How can a small helical protein grip a surface made mostly of loops, where charged side chains, oily patches and backbone groups lie side by side? That is the problem posed by this site on a cytochrome c domain-containing protein from Pseudomonadota. All structures and binding effects here are computed predictions, not measurements.

Target: MKLFARTAFAAALLGSASFAGSIAPSDVQFGESGEIQASLTGVAGDAANGRKLFMNRKKGNCLACHVNTEMSEQTFHGEVGPELDGVADRYETEGLRGILVNSKMMFEGTIMPAFYKDAGYNRTLKKFIGKTILEAQEVEDVLAYLLTLKE

Starting binder, 90 residues: DDDDEEEELLEEVREFLQELLEDDVDEEFDEEELEEDLLKLIQKMARANPKYAQRIYRAIYAFLSFMMDDEDLPRIAKILARVKDEVFNQ

The two are predicted to dock like this:
Amino acid sequence: MKLFARTAFAAALLGSASFAGSIAPSDVQFGESGEIQASLTGVAGDAANGRKLFMNRKKGNCLACHVNTEMSEQTFHGEVGPELDGVADRYETEGLRGILVNSKMMFEGTIMPAFYKDAGYNRTLKKFIGKTILEAQEVEDVLAYLLTLKE
Amino acid sequence: DDDDEEEELLEEVREFLQELLEDDVDEEFDEEELEEDLLKLIQKMARANPKYAQRIYRAIYAFLSFMMDDEDLPRIAKILARVKDEVFNQ
């Protein structure tokens, strides 16, 4: 009997996160409250890159609507959306992932765009039909950055 | 008290944007109605707190520039410019 097979299962579980691909936008599984349990990529987010994407006007563009005092070097912070100071204390990882991917699944009527949606645009954001504002790993990177915003 | 008034006005801004940005509809926005509603809202905010109104106007401008399709941007930009001139440029 091969004791080796049980060790291979454990090793495979530890290493299998390196398999192919990201979850396609149409395959994302939302919980009842709009939360997303699974990483889009299985690869840990890079918070430093997430910070850059957060302020990039062609990507996250989050400062257009959100105050974020961690970014005090940026001179314009919009106030239409809620402050993001301490956001990691208000939401779980799974909730924040859901909000980034498609906040309309959690907040009916929100004006926050879905950053990982590539279809269903009828009036606004039609330039994202067939693509997303953030790539899957970019969503995970922004998520990693948001999780550093603790009081 | 000032915080309560500003929050009520900010909620009016969110409702205005929600109506303008409805994804489920395939209808053109009404330029005159949009300008009238936005002007009334920004004027109301400016009477309460002029600096706050200016920051909210800038946020609306930045957000709509990102959200609206290229074919609508020139019309939106003209509306925003007229509102800015009417409320902030005396």

Each variant is made from, and compared with, the baseline, the best design so far. Residues belong to the binder unless marked as the target's.

Is binding preserved, improved or reduced following D24N and Y52L?

Result: Preserved, by prediction, and the baseline stays. On helix 3, Y52 rests against target E79, which the smaller leucine only grazes. On helix 1, N24 brushes target N122, where D24 has no steady partner. Neither difference seems to matter much.

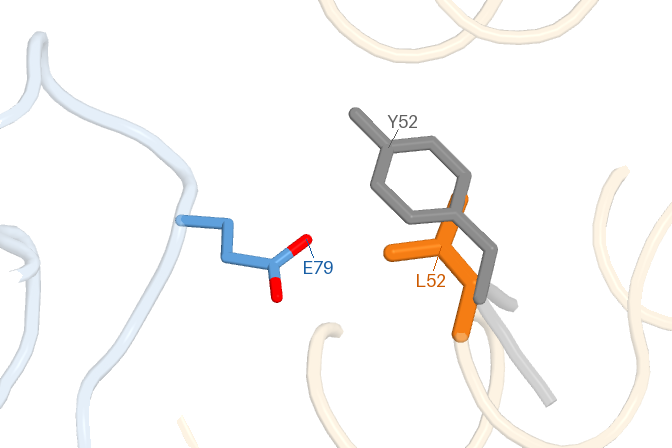
Y52L near target E79, with the old side chain gray, the new one orange and target residues blue. These views use one predicted model apiece and draw its polar contacts as dashes; some don't hold up in repeat predictions, and the text doesn't count them.

Could you tell me whether L17G with D69Q improves affinity?

Result: No, predicted affinity drops sharply, and the model cannot place the binder reliably. In the baseline, L17 on helix 1 lies against target I111, while loop residue D69 pairs with target K126 and hydrogen-bonds to nearby backbone. Losing either the oily side chain or the charge could be responsible.

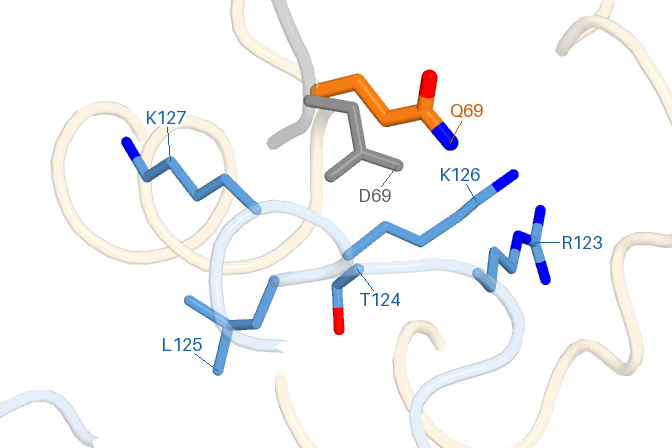
D69Q overlaid on the earlier pose, beside target R123 through K127.

Do A59N and F63A give better affinity than the baseline has?

Result: Yes, better predicted affinity, and both swaps carry forward. On helix 3, A59 hardly reaches the target, whereas N59 hydrogen-bonds to the backbone of target A64, E79 and V80. An amide can both donate and accept such bonds, which plausibly outweighs losing F63's packing against target C65, I111 and P113.

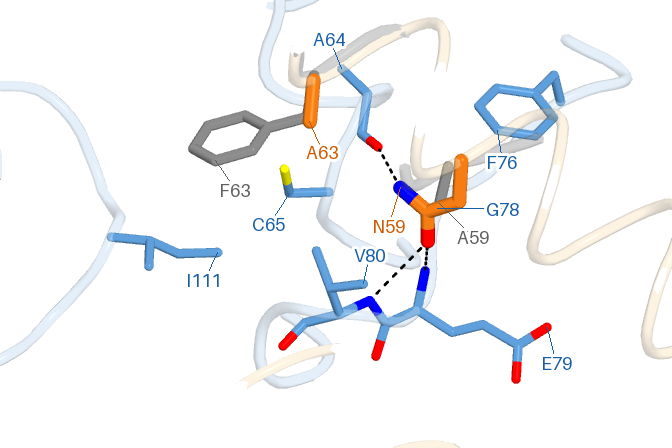
A59N and F63A among target A64, C65, E79, V80 and I111.

I need a binder at least as good as the baseline. Does the L10F, Y52N, F66A, M67E variant clear that bar?

Result: No, it is predicted to fall short. F66 fills a largely oily patch around target P113, F115 and I133 that alanine cannot reach. E67 loses methionine's hold on target L125, F10 loses leucine's on target V80, and N52 drifts free. Thinner hydrophobic packing is a likely cause.

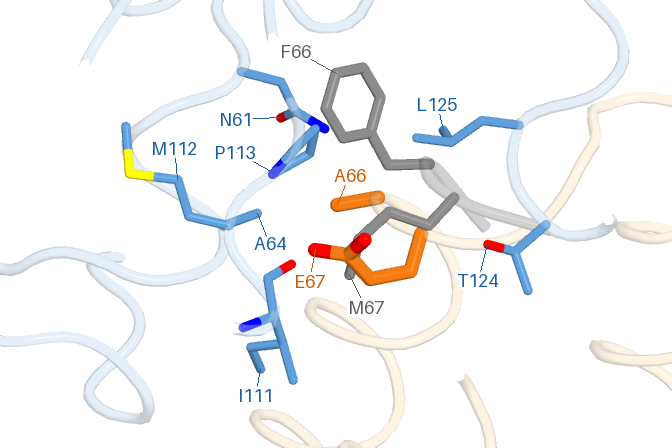
F66A and M67E near target N61, P113, T124 and L125.

Does the L10A, R14K, L17I, V25T variant gain or lose affinity?

Result: It loses a great deal of predicted affinity. L10, R14 and L17 all cover target V80, and their replacements largely uncover it. Lysine also lacks arginine's hydrogen bonds to the backbone of target E79 and V80. A new backbone bond from T25 to target R123 apparently cannot compensate.

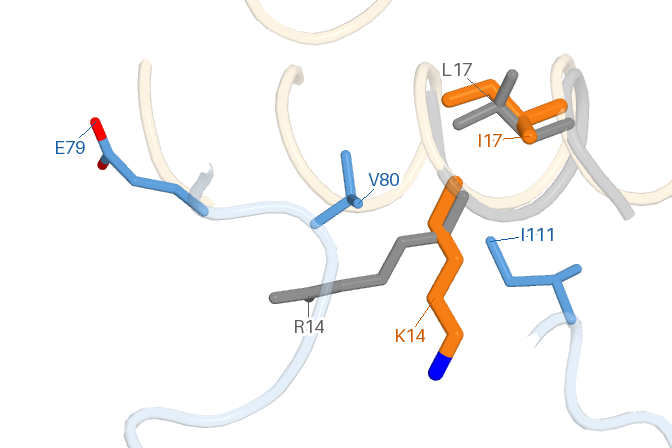
L17I and R14K beside target E79, V80 and I111.

Do V25D and A62Y make this a better or a worse binder?

Result: A better binder, by prediction, and both swaps join the baseline. Y62 keeps alanine's contact with target A64 and extends to target F76, an aromatic partner for its ring. D25 sits more loosely against target R123 than valine does, so the ring is the likelier contributor, though neither swap is tested alone.

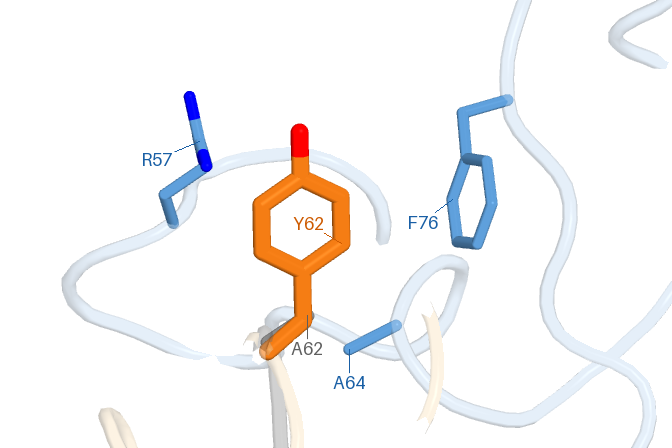
A62Y with target R57, A64 and F76.

What happens to binding following Q18R and A63Y?

Result: Predicted binding is reduced. R18 adds a hydrogen bond to the backbone of target G109, and Y63 fills the space by target C65 and I111, bonding to the latter's backbone. Elsewhere, R14, F66 and D69 each lose some contact, but the balance does not clearly explain the decline.

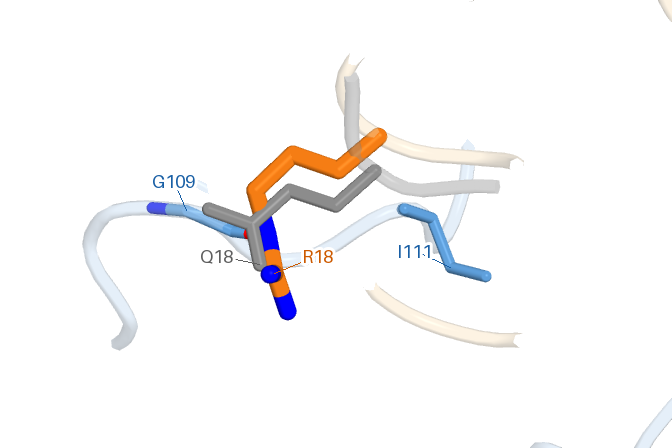
Q18R beside target G109 and I111.

Would you say that E22Y with D24L improves affinity?

Result: No, computed affinity drops steeply. Y22 loses the backbone bond that E22 makes to target R123, and L24 picks one up. D25 gains bonds while L20 and D23 lose theirs, suggesting that the end of helix 1 settles less favorably against this target loop.

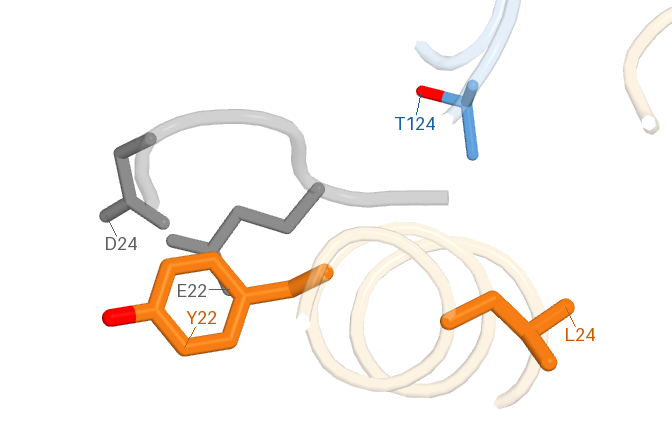
D24L and E22Y near target T124, with the old binder overlaid on the new pose.

Do D24V and D70E give better affinity than the baseline has?

Result: No, far poorer predicted affinity. V24 packs against target R123 and T124, where aspartate only grazes target N122, but L20 and E22 lose their backbone bonds. E70, though still acidic, loses D70's salt bridge to target K127, so reach may matter as well as charge.

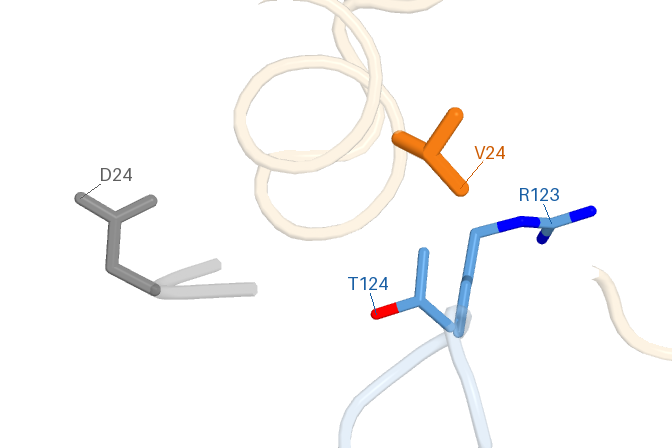
D24V by target R123 and T124, with the old binder overlaid on the new pose.

Is the E19A, L20M variant at least as good as the baseline?

Result: No, it falls short in the prediction. Position 19 still skims target R123, and position 20 keeps its backbone bond there. Apart from D69 slipping off target L125, the contacts offer no explanation.

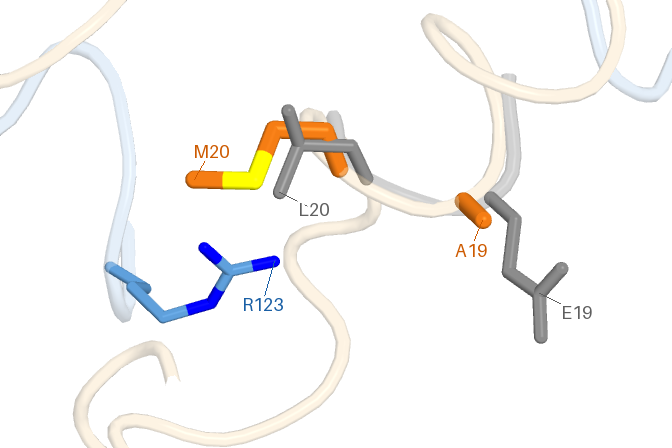
L20M and E19A next to target R123.

Tell me, does the D26Q, Y52N, I56R, D69W variant gain or lose affinity?

Result: It loses predicted affinity. R56 forms a salt bridge with target E79, which isoleucine merely brushes, while positions 26 and 52 remain marginal. Bulky W69, however, abandons aspartate's hydrogen bonds to the backbone of target L125 and K126, which may cost more than the bridge earns.

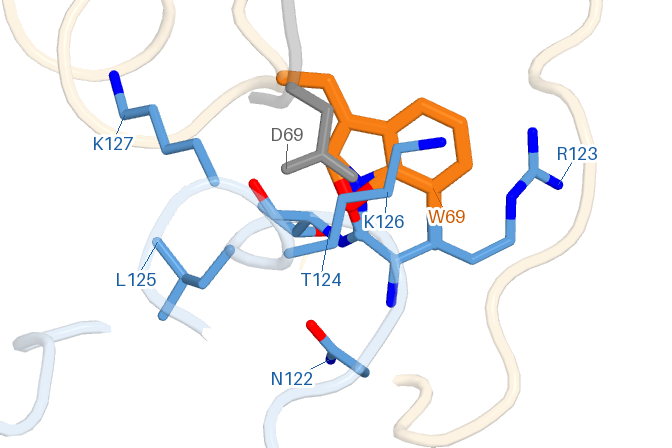
D69W beside target N122 through K127.

Could you assess whether D23V and E28K make a better or a worse binder?

Result: A much worse binder, as modelled. D23 hydrogen-bonds along target N122, R123 and T124, and valine, with no polar side chain, barely reaches that loop. K28 loses glutamate's faint contact with target R123 and reverses its charge, which may add to the harm.

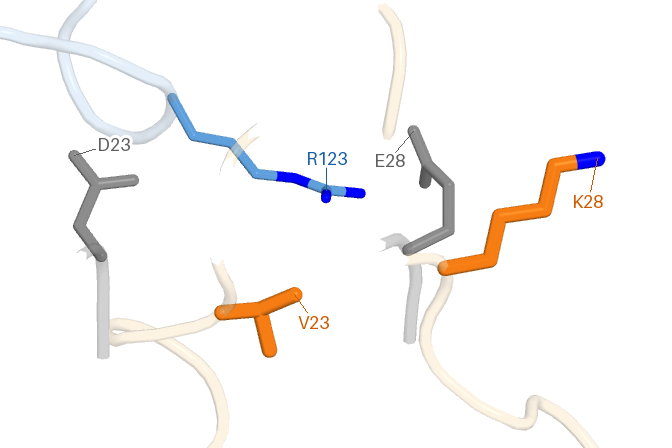
D23V and E28K near target R123, with the old binder overlaid on the new pose.

Is binding preserved, improved or reduced by D26N and D70N?

Result: Reduced, in the prediction. Position 26 stays at the fringe of target N122 and R123, but neutral N70 gives up the salt bridge to target K127. That loss, with looser packing by F66, could account for the decline.

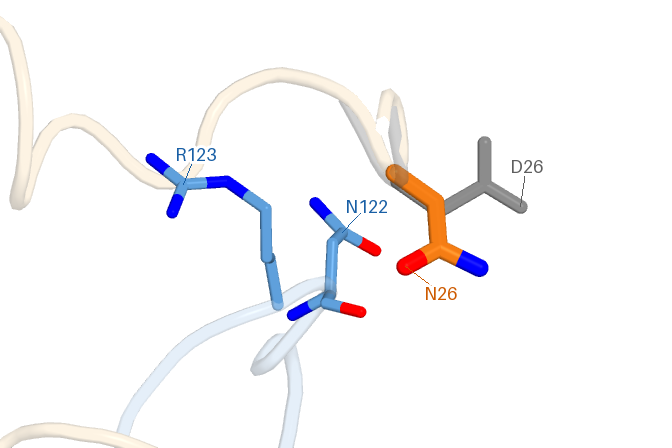
D26N near target N122 and R123.

May I ask whether R55A with F66H improves affinity?

Result: No, predicted affinity drops heavily, and no dependable bound arrangement emerges. Alanine cannot make R55's salt bridge to target E79, and histidine puts a more polar ring where F66 meets target P113, F115 and I133. Either could undermine helix 3's grip.

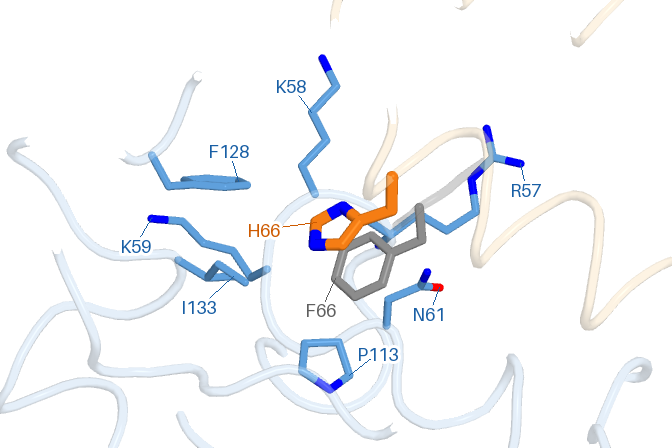
F66H among target K58, N61, P113 and I133.

Do R14K, L21A, E22K and D70Q give better affinity than the baseline has?

Result: No, much poorer computed affinity. K14 still touches target V80 but again lacks arginine's backbone bonds. A21 loses leucine's contact with target I111, and Q70 loses the bridge to target K127. K22 keeps its backbone bond to target R123, though it brings a like charge nearby. The blame cannot be apportioned.

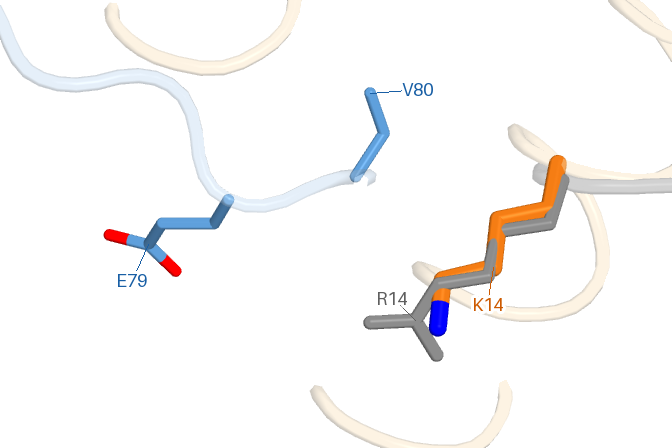
R14K beside target E79 and V80.

Does the Q18R, D24V, Y52W, A63Y variant match the baseline?

Result: Yes, and it is predicted to surpass it, so all four swaps are kept. R18 bonds to the backbone of target G109, and Y63 packs against target C65 and I111, bonding to the latter's backbone. V24 rests on target R123 and T124, while neighboring D25 gains bonds to their backbone. W52, like tyrosine, only skims target E79. Three of these swaps appear in earlier losing variants, so the benefit seems to depend on the combination.

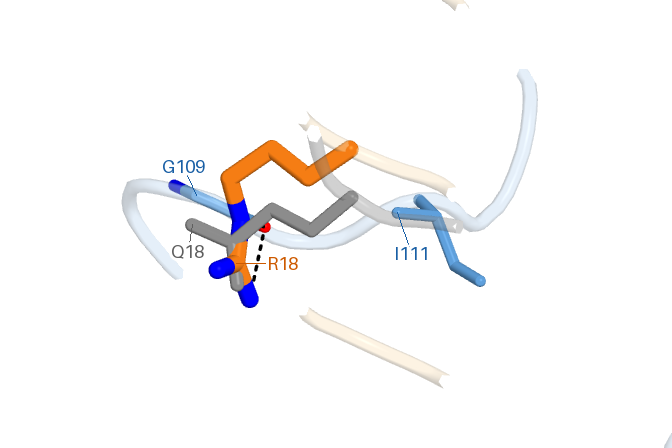
Q18R with target G109 and I111.

This variant is the best overall, predicted to bind far better than the start, with a confidently modelled interface.

Final binder: DDDDEEEELLEEVREFLRELLEDVDDEEFDEEELEEDLLKLIQKMARANPKWAQRIYRNIYYYLSFMMDDEDLPRIAKILARVKDEVFNQ

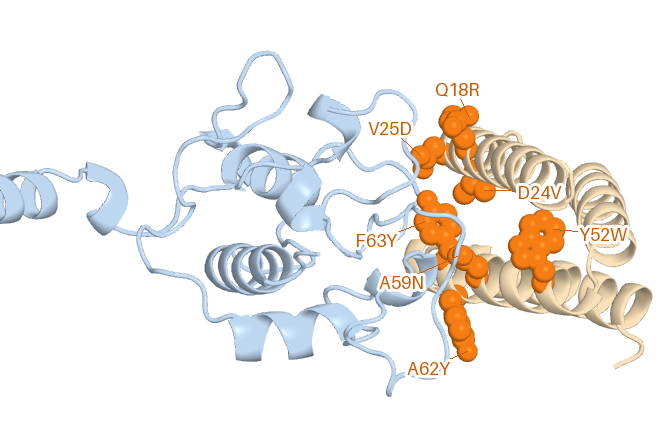
The final complex, with the target pale blue, the binder pale orange and side chains that differ from the start as orange spheres.

So what does this target want? The predictions favor oily side chains on its oily patches: L10 on target V80, L17 on target I111, and F66 and M67 around target L125. They also favor polar groups that reach its backbone, notably R14 and N59 at target V80, and a positive R55 opposite target E79. Aromatic Y62 suits target F76, while Y63 and R18 succeed only in the final combination.

The target's basic loop, R123 to K127, appears to prefer a mostly acidic partner. D23, D69 and D70 bond to it in earlier baselines, whereas the final design leans on D25, E27, E71 and D72, with V24 packing alongside. The predictions argue against shrinking the oily anchors, trading R14 for lysine, or disturbing D23, D69 and D70, although each warning comes from swaps made in groups.